# Fitting a helical minibinder to a Uma2 family endonuclease

The starting design is a 93-residue minibinder that lays its third helix across the target, with some support from its first. The target is a Uma2 family endonuclease from the Bacteroidota/Chlorobiota group, possibly a single domain of the protein.

Target sequence: METTTIHSDYELERGKPMPSKNHAQLQHRLNVLLLPFTDRFDIMTELGLELPSGKAVPDVCLYPKQIYDWEKDEVRMTAPPVTTIEILSPTQAVNDLVEKIRAVYFPASVKSAWIILPPLKTLYIFYPDRPTETFTHGLVKDAATAVELRMEDLFK

Starting binder sequence: SEEEETYRIFLATFIENLELMEEILKKLDESDMSEELKEDLQEVIDFAANYTPEVSLEELAKKLRLAHKVYFNLDSALARKKRREAEEEEEEN

Modelled complex:
């Protein structure tokens, strides 16, 4: 399948553009850096959510450990993740991600939401009840989950 | 060049961010903002007021990161204000 348009039917269904080169690589690195925390969380990529507040497809999200029945799948997840992570693509506006956090994720009881801005090498963590945290270097730590990584490992 | 295009994109994004910040500021009082937020906001305003095209890409990127930080913290302050007002209404009833 060729993805030659920004507004393909697939992209409209996802509510976001196809990942670019940098987006895709960053998403992979993020999953690798989160590997140490898989004893406490299941990490999922491109998971379709159907929350009471709306539909979304976060780039990466964290769930409490799940039980899997490989013969009985859930096409859309109705339980919210603990944390959502969104990587801004070149064709997205940052305010669209902020609106998604406030309108979809936090009303559904998501505890923290990350926005990563690759051109600026910057990571933000939003919380429902606290000021947003900004990270440009050094240790990133999510106050809701204690998940952590180093910015230098993400943007090397 | 790609650097010139990046510069134009960062500048346009910075201007858009100012507009978003202005909309939130209409809904906040000074008491809704921390001292750090007020200081960061002032730094963004001062940069915007004194902007010239001689500003380097590196400096523009630094100020854009700060502008995003300010916007997101203004957004968080508004969310906290709305929650406080909802709780006060429940206590009055």
């Amino acid at each position: 399948m060729e993805t030659t348009t920004i507004h393909s039917d697939y992209e409209l269904e996802r509510g976001k553009p196809m990942p670019s080169k940098n987006h895709a690589q960053l998403q992979h690195r993020l999953n690798v850096l989160l590997l140490p925390f898989t004893d406490r969380f299941d990490i999922m990529t491109e998971l379709g959510l159907e929350l009471p507040s709306g539909k979304a497809v976060p780039d990466v999200c964290l769930y409490p450990k799940q039980i899997y029945d490989w013969e009985k799948d859930e096409v859309r997840m109705t339980a919210p993740p603990v944390t959502t992570i969104e990587i801004l693509s070149p064709t997205q506006a940052v305010n669209d991600l902020v609106e998604k956090i406030r309108a979809v994720y936090f009303p559904a009881s998501v505890k923290s939401a990350w926005i990563i801005l690759p051109p600026l090498k910057t990571l933000y963590i939003f919380y429902p009840d606290r000021p947003t945290e900004t990270f440009t270097h050094g240790l990133v730590k999510d106050a809701a989950t204690a998940v952590e990584l180093r910015m230098e490992d993400l943007f090397k | 060049s790609e650097e010139e295009e990046t510069y134009r994109i960062f500048l346009a994004t910075f201007i858009e961010n100012l507009e978003l910040m202005e909309e939130i500021l209409k809904k906040l009082d000074e008491s809704d903002m921390s001292e750090e937020l007020k200081e960061d906001l002032q730094e963004v305003i001062d940069f915007a007021a004194n902007y010239t095209p001689e500003v380097s890409l590196e400096e523009l990127a630094k100020k854009l990161r700060l502008a995003h930080k300010v916007y997101f913290n203004l957004d968080s302050a508004l969310a906290r204000k709305k929650r406080r007002e909802a709780e006060e209404e429940e206590e009055e009833n």

All structures and binding outcomes here are computational estimates, and none has been measured.

From helix 1, the binder's F10 rests against target P119 and L120, and its L20 meets target N95. On helix 3, binder L64 and R65 gather around target L120, while H68 and F72 cover a largely hydrophobic patch that includes target V94, V98, L117, Y124 and F126. Farther along, binder D75 and S76 make polar bonds to target R102, and the helix continues past the target loop running from D129 to T132.

Each candidate carries one mutation and is compared with the working design, the best found so far.

## The binder's first helix

Q: What does Y7R, near the start of helix 1, do?

A: It gives a poorer predicted binder. Y7 has no persistent contact with the target, and the arginine candidate cannot be placed reliably. The contacts offer no explanation, though the tyrosine may help the binder hold its own shape.

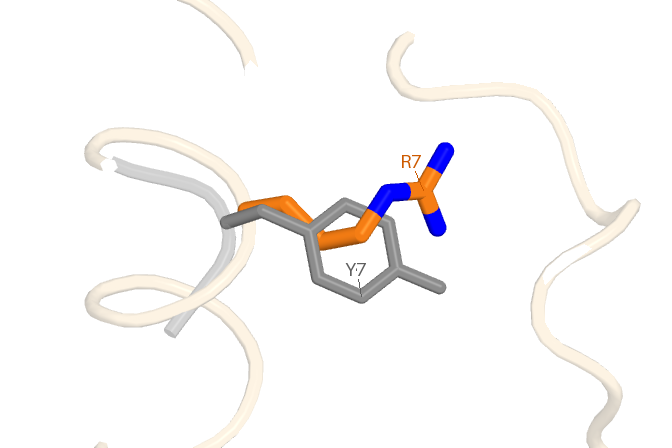
Binder mutation Y7R, with no target residue near enough to draw; close-ups show the old side chain in gray, the new one in orange and target residues in blue. Throughout, dashed lines are the polar contacts of just the one model drawn; the discussion ignores those that don't recur across predictions.

Q: How does L25E, farther along the same helix, fare?

A: It is predicted to boost binding, and E25 enters the working design. Neither the leucine nor the glutamate holds a steady contact with the target. Any benefit is presumably indirect, perhaps through the binder's surface charge or the way its helices settle.

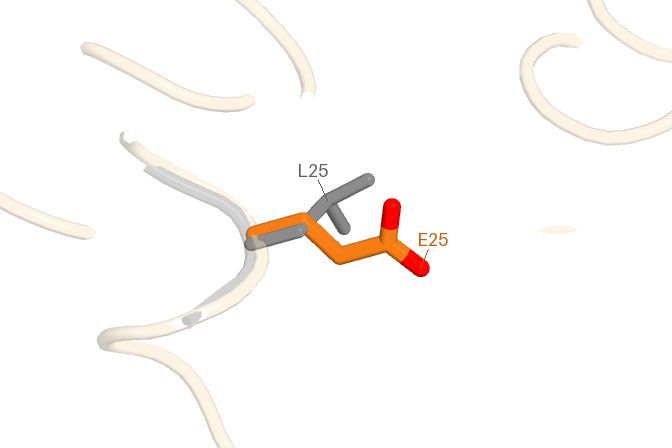
Binder mutation L25E, with no target residue close enough to appear.

## Along the face of helix 3

Q: What follows from N73I, midway along helix 3?

A: The modelled interaction gets much weaker. N73 hydrogen-bonds to the backbone of target T132, and with isoleucine no trustworthy arrangement of the complex emerges. A hydrocarbon side chain cannot make that bond, so it probably leaves a polar backbone group without its partner.

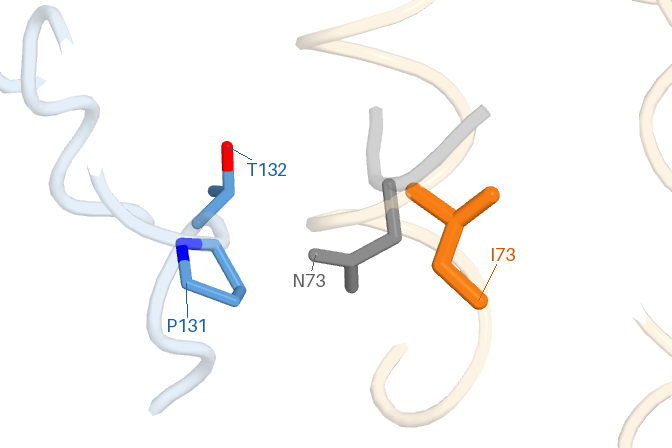
Binder mutation N73I, laid onto the earlier design's pose, beside target P131 and T132.

Q: And F72W, which enlarges the aromatic ring next door?

A: The calculation strongly disfavors it. F72 nestles among target V94, V98, Y124, F126 and T132, whereas the tryptophan candidate finds no dependable binding position. A site enclosed by so many neighbors likely has room for a phenyl ring but not for the broader indole.

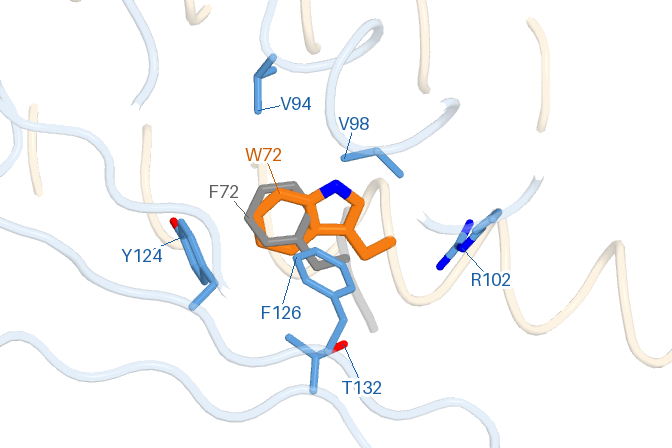
Binder mutation F72W among target V94, V98, R102, Y124, F126 and T132.

Q: What happens with R80K, a swap of one positive residue for another?

A: It is predicted to be strongly deleterious. In the working design R80 lies against target D129, but with lysine the binder's placement becomes uncertain. Since both side chains are positive, charge alone does not seem to be what this spot needs.

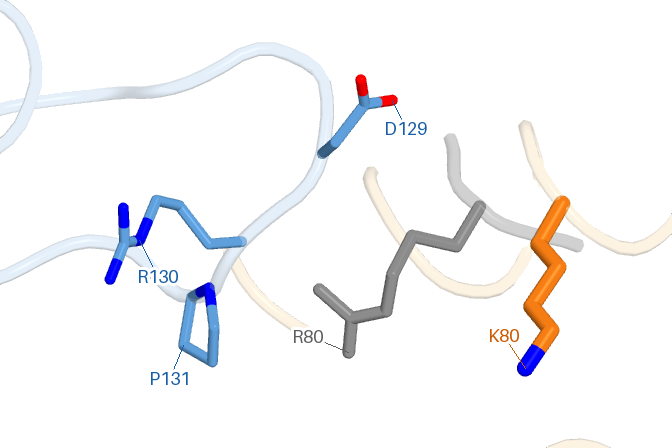
Binder mutation R80K beside target D129, R130 and P131.

Q: How does L64F, earlier in helix 3, compare?

A: This candidate is a much poorer predicted binder. L64 makes a leucine-to-leucine contact with target L120, and the phenylalanine version yields no convincing complex. Both residues are hydrophobic, which suggests that the trouble lies in the size and flat shape of the ring.

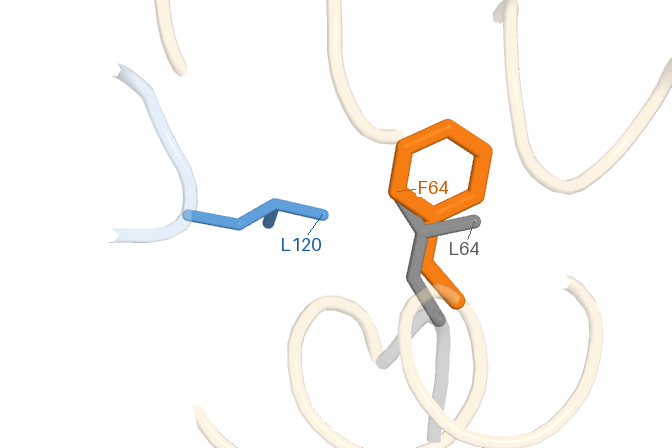
Binder mutation L64F next to target L120.

Q: What about R80Q, which puts a neutral amide at position 80?

A: It is predicted to diminish binding. Where arginine leans on target D129, glutamine only grazes D129, R130 and P131. The polar amide may simply fail to settle closely against this loop, so the working design keeps its arginine.

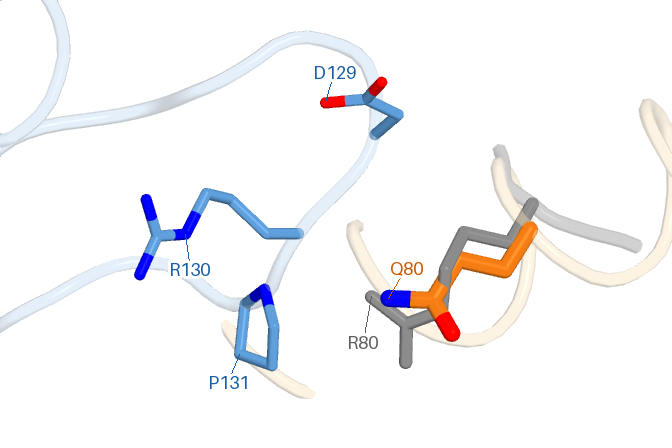
Binder mutation R80Q near target D129, R130 and P131.

## Helix 1 and the outer reach of helix 3

Q: What is the effect of A12Q in helix 1?

A: Predicted binding falls sharply. Position 12 has no lasting target contact as either alanine or glutamine, yet helix 3 registers the change: binder R65 gains a contact with target T122, and binder S76 loses its hydrogen bond to target T132. The larger side chain may shift how the binder sits, although the contacts do not show how.

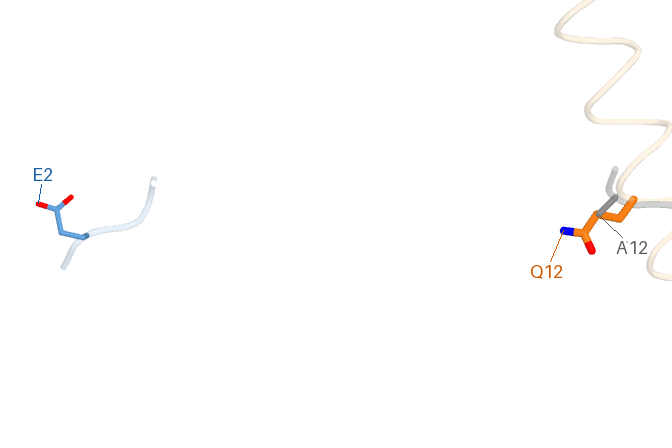
Binder mutation A12Q, shown with target E2.

Q: Where does R83E, a charge reversal late in helix 3, lead?

A: It leads to a far weaker modelled interaction. R83 touches target D129 and forms a salt bridge with it, while the glutamate candidate has no well-defined fit on the target. Replacing an attractive pair with two negative charges is the likely cause.

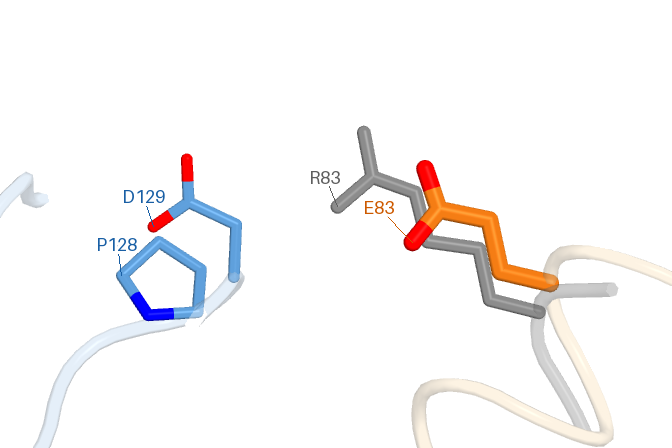
Binder mutation R83E beside target P128 and D129.

## From the middle of helix 3 to the target loop

Q: How is K69W received?

A: It is heavily disfavored by the calculation. K69 lies across target T134, on a strand, and tryptophan leaves the geometry of the complex unresolved. A slender, flexible lysine can follow a surface while keeping its charge in water, which a rigid double ring probably cannot imitate.

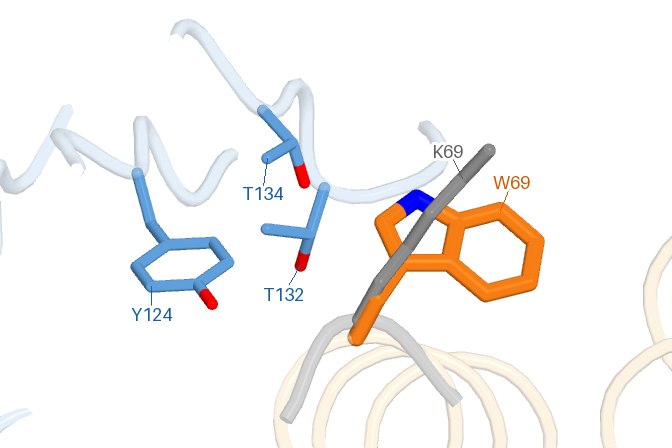
Binder mutation K69W with target Y124, T132 and T134.

Q: What does H68Y, one residue earlier, bring?

A: It makes a better predicted binder, and Y68 joins E25 in the working design. Histidine contacts target L117 and Y124; tyrosine keeps those and also reaches V94 and L120. Binder R65 picks up a contact with target T122 as well. The larger ring appears to cover more of this hydrophobic patch, bridging the target's helices and strands.

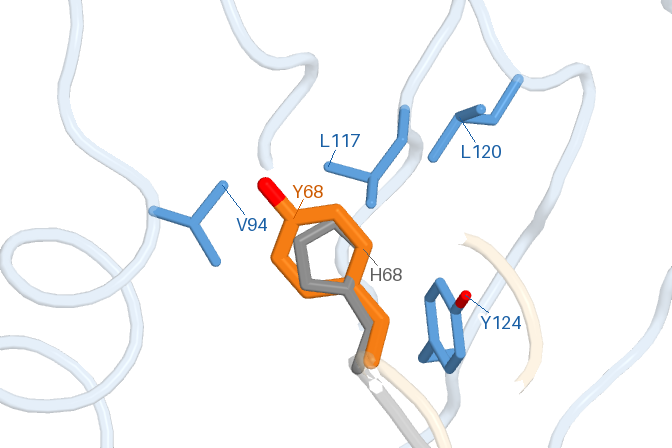
Binder mutation H68Y among target V94, L117, L120 and Y124.

Q: How does tyrosine fare a helical turn away, in L64Y?

A: Here it is predicted to diminish binding greatly. L64 normally rests on target L120, and the tyrosine candidate cannot be docked with any certainty. Phenylalanine behaves the same way, so the aromatic ring they share is a likelier problem than the hydroxyl.

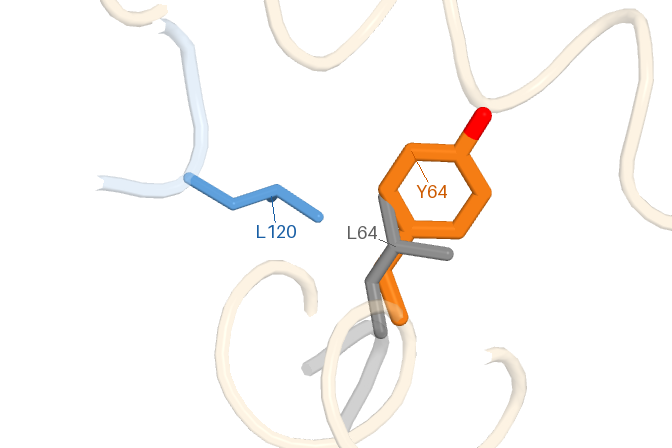
Binder mutation L64Y next to target L120.

Q: And tyrosine at position 69, in K69Y?

A: The result is a far poorer predicted binder. Tyrosine still meets target T134, as lysine does, but binder R80 loses touch with target D129. Together with the tryptophan result, this suggests that a bulky ring here unsettles the helix, or that the lysine's charge matters. Keeping a local contact does not guarantee keeping the rest.

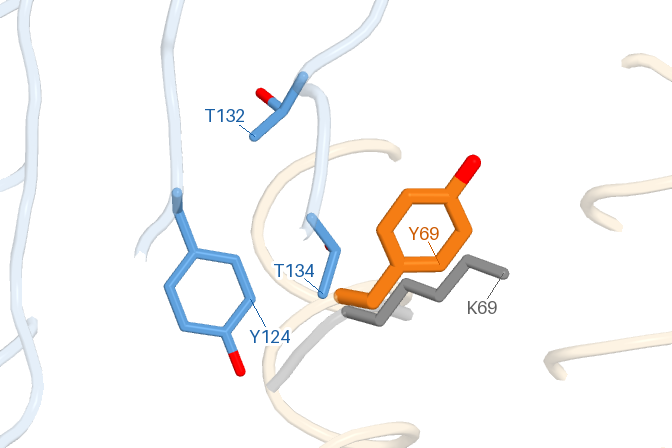
Binder mutation K69Y with target Y124, T132 and T134.

Q: What comes of Y68D, which trades the ring for a short acid?

A: The modelled interaction weakens drastically. Y68 spans target V94, L117, L120 and Y124, and with aspartate no credible bound arrangement is found. The mutation probably uncovers that patch while placing a charge where it is hard to keep hydrated.

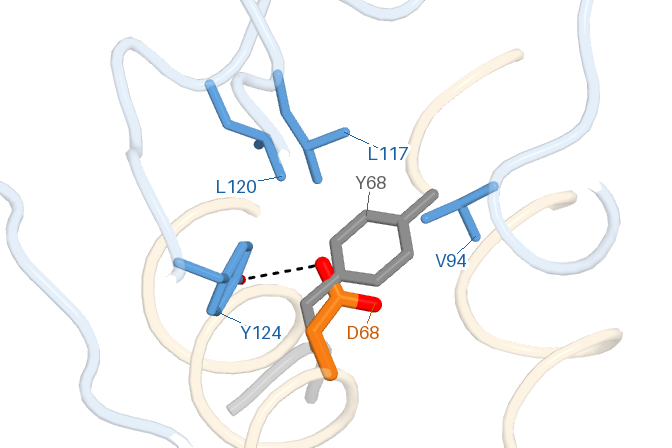
Binder mutation Y68D among target V94, L117, L120 and Y124.

Q: What about the longer acid, in Y68E?

A: It too is predicted to be severely deleterious. The tyrosine ring that covers the same patch is gone, and the binder's position is again in doubt. An extra methylene makes no evident difference, which points to the negative charge or the missing ring more than to reach.

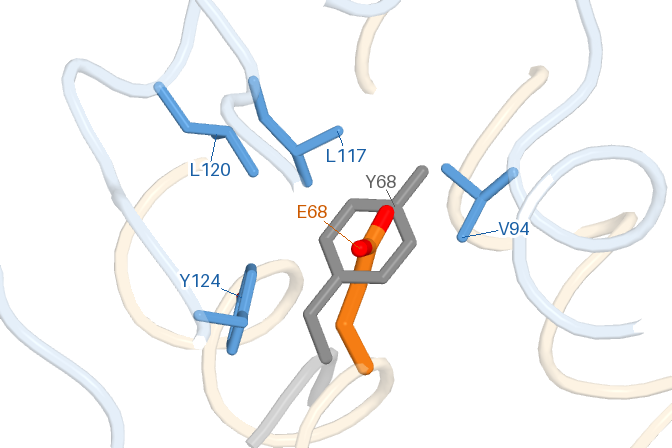
Binder mutation Y68E among target V94, L117, L120 and Y124.

Q: How does R80I, a branched hydrocarbon at position 80, turn out?

A: It is predicted to be beneficial, and I80 is carried forward. At this stage R80 touches target D129 and P131, whereas isoleucine sits against D129 and R130. Even charged residues have nonpolar stretches, and isoleucine may fit against these more snugly than the flexible, polar arginine, lysine or glutamine. The last two were tried before H68Y, so that comparison is not exact.

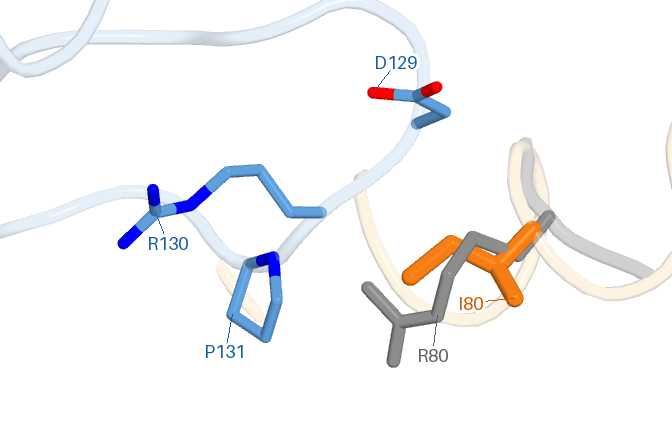
Binder mutation R80I beside target D129, R130 and P131.

## The interface as a whole

The best design overall is L25E/H68Y/R80I, a far better predicted binder than the start, with a confidently modelled interface.

Final binder sequence: SEEEETYRIFLATFIENLELMEEIEKKLDESDMSEELKEDLQEVIDFAANYTPEVSLEELAKKLRLAYKVYFNLDSALAIKKRREAEEEEEEN

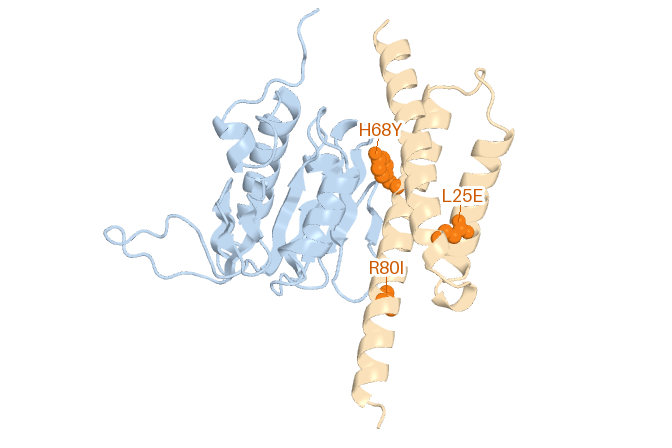
The final complex, with the target in pale blue, the binder in pale orange and the side chains that differ from the start as orange spheres.

Some unmutated residues sit differently too. Binder Y71 now touches target V98, and binder S76 adds contacts with target P131 and the T132 backbone. Binder R83 stays against target D129, though without its original salt bridge.

Against this target, the predictions favor a helix with a well-fitted hydrophobic center: leucine at binder position 64 against target L120, tyrosine at 68 over V94, L117, L120 and Y124, and phenylalanine at 72 among V94, V98, Y124 and F126. Around it they favor lysine at 69, a hydrogen-bonding asparagine at 73 for the target's T132 backbone, and isoleucine at 80 and arginine at 83 by the D129 loop. Binder F10, L20, R65, Y71, D75 and S76 also contribute contacts, but no candidate tests alternatives there.

The predictions argue against aromatic rings at binder positions 64 and 69, tryptophan at 72, isoleucine at 73, an acid at 68 or 83, and lysine or glutamine at 80. Away from the contact surface they favor glutamate at 25 and leaving Y7 and A12 in place, for reasons the contacts do not settle.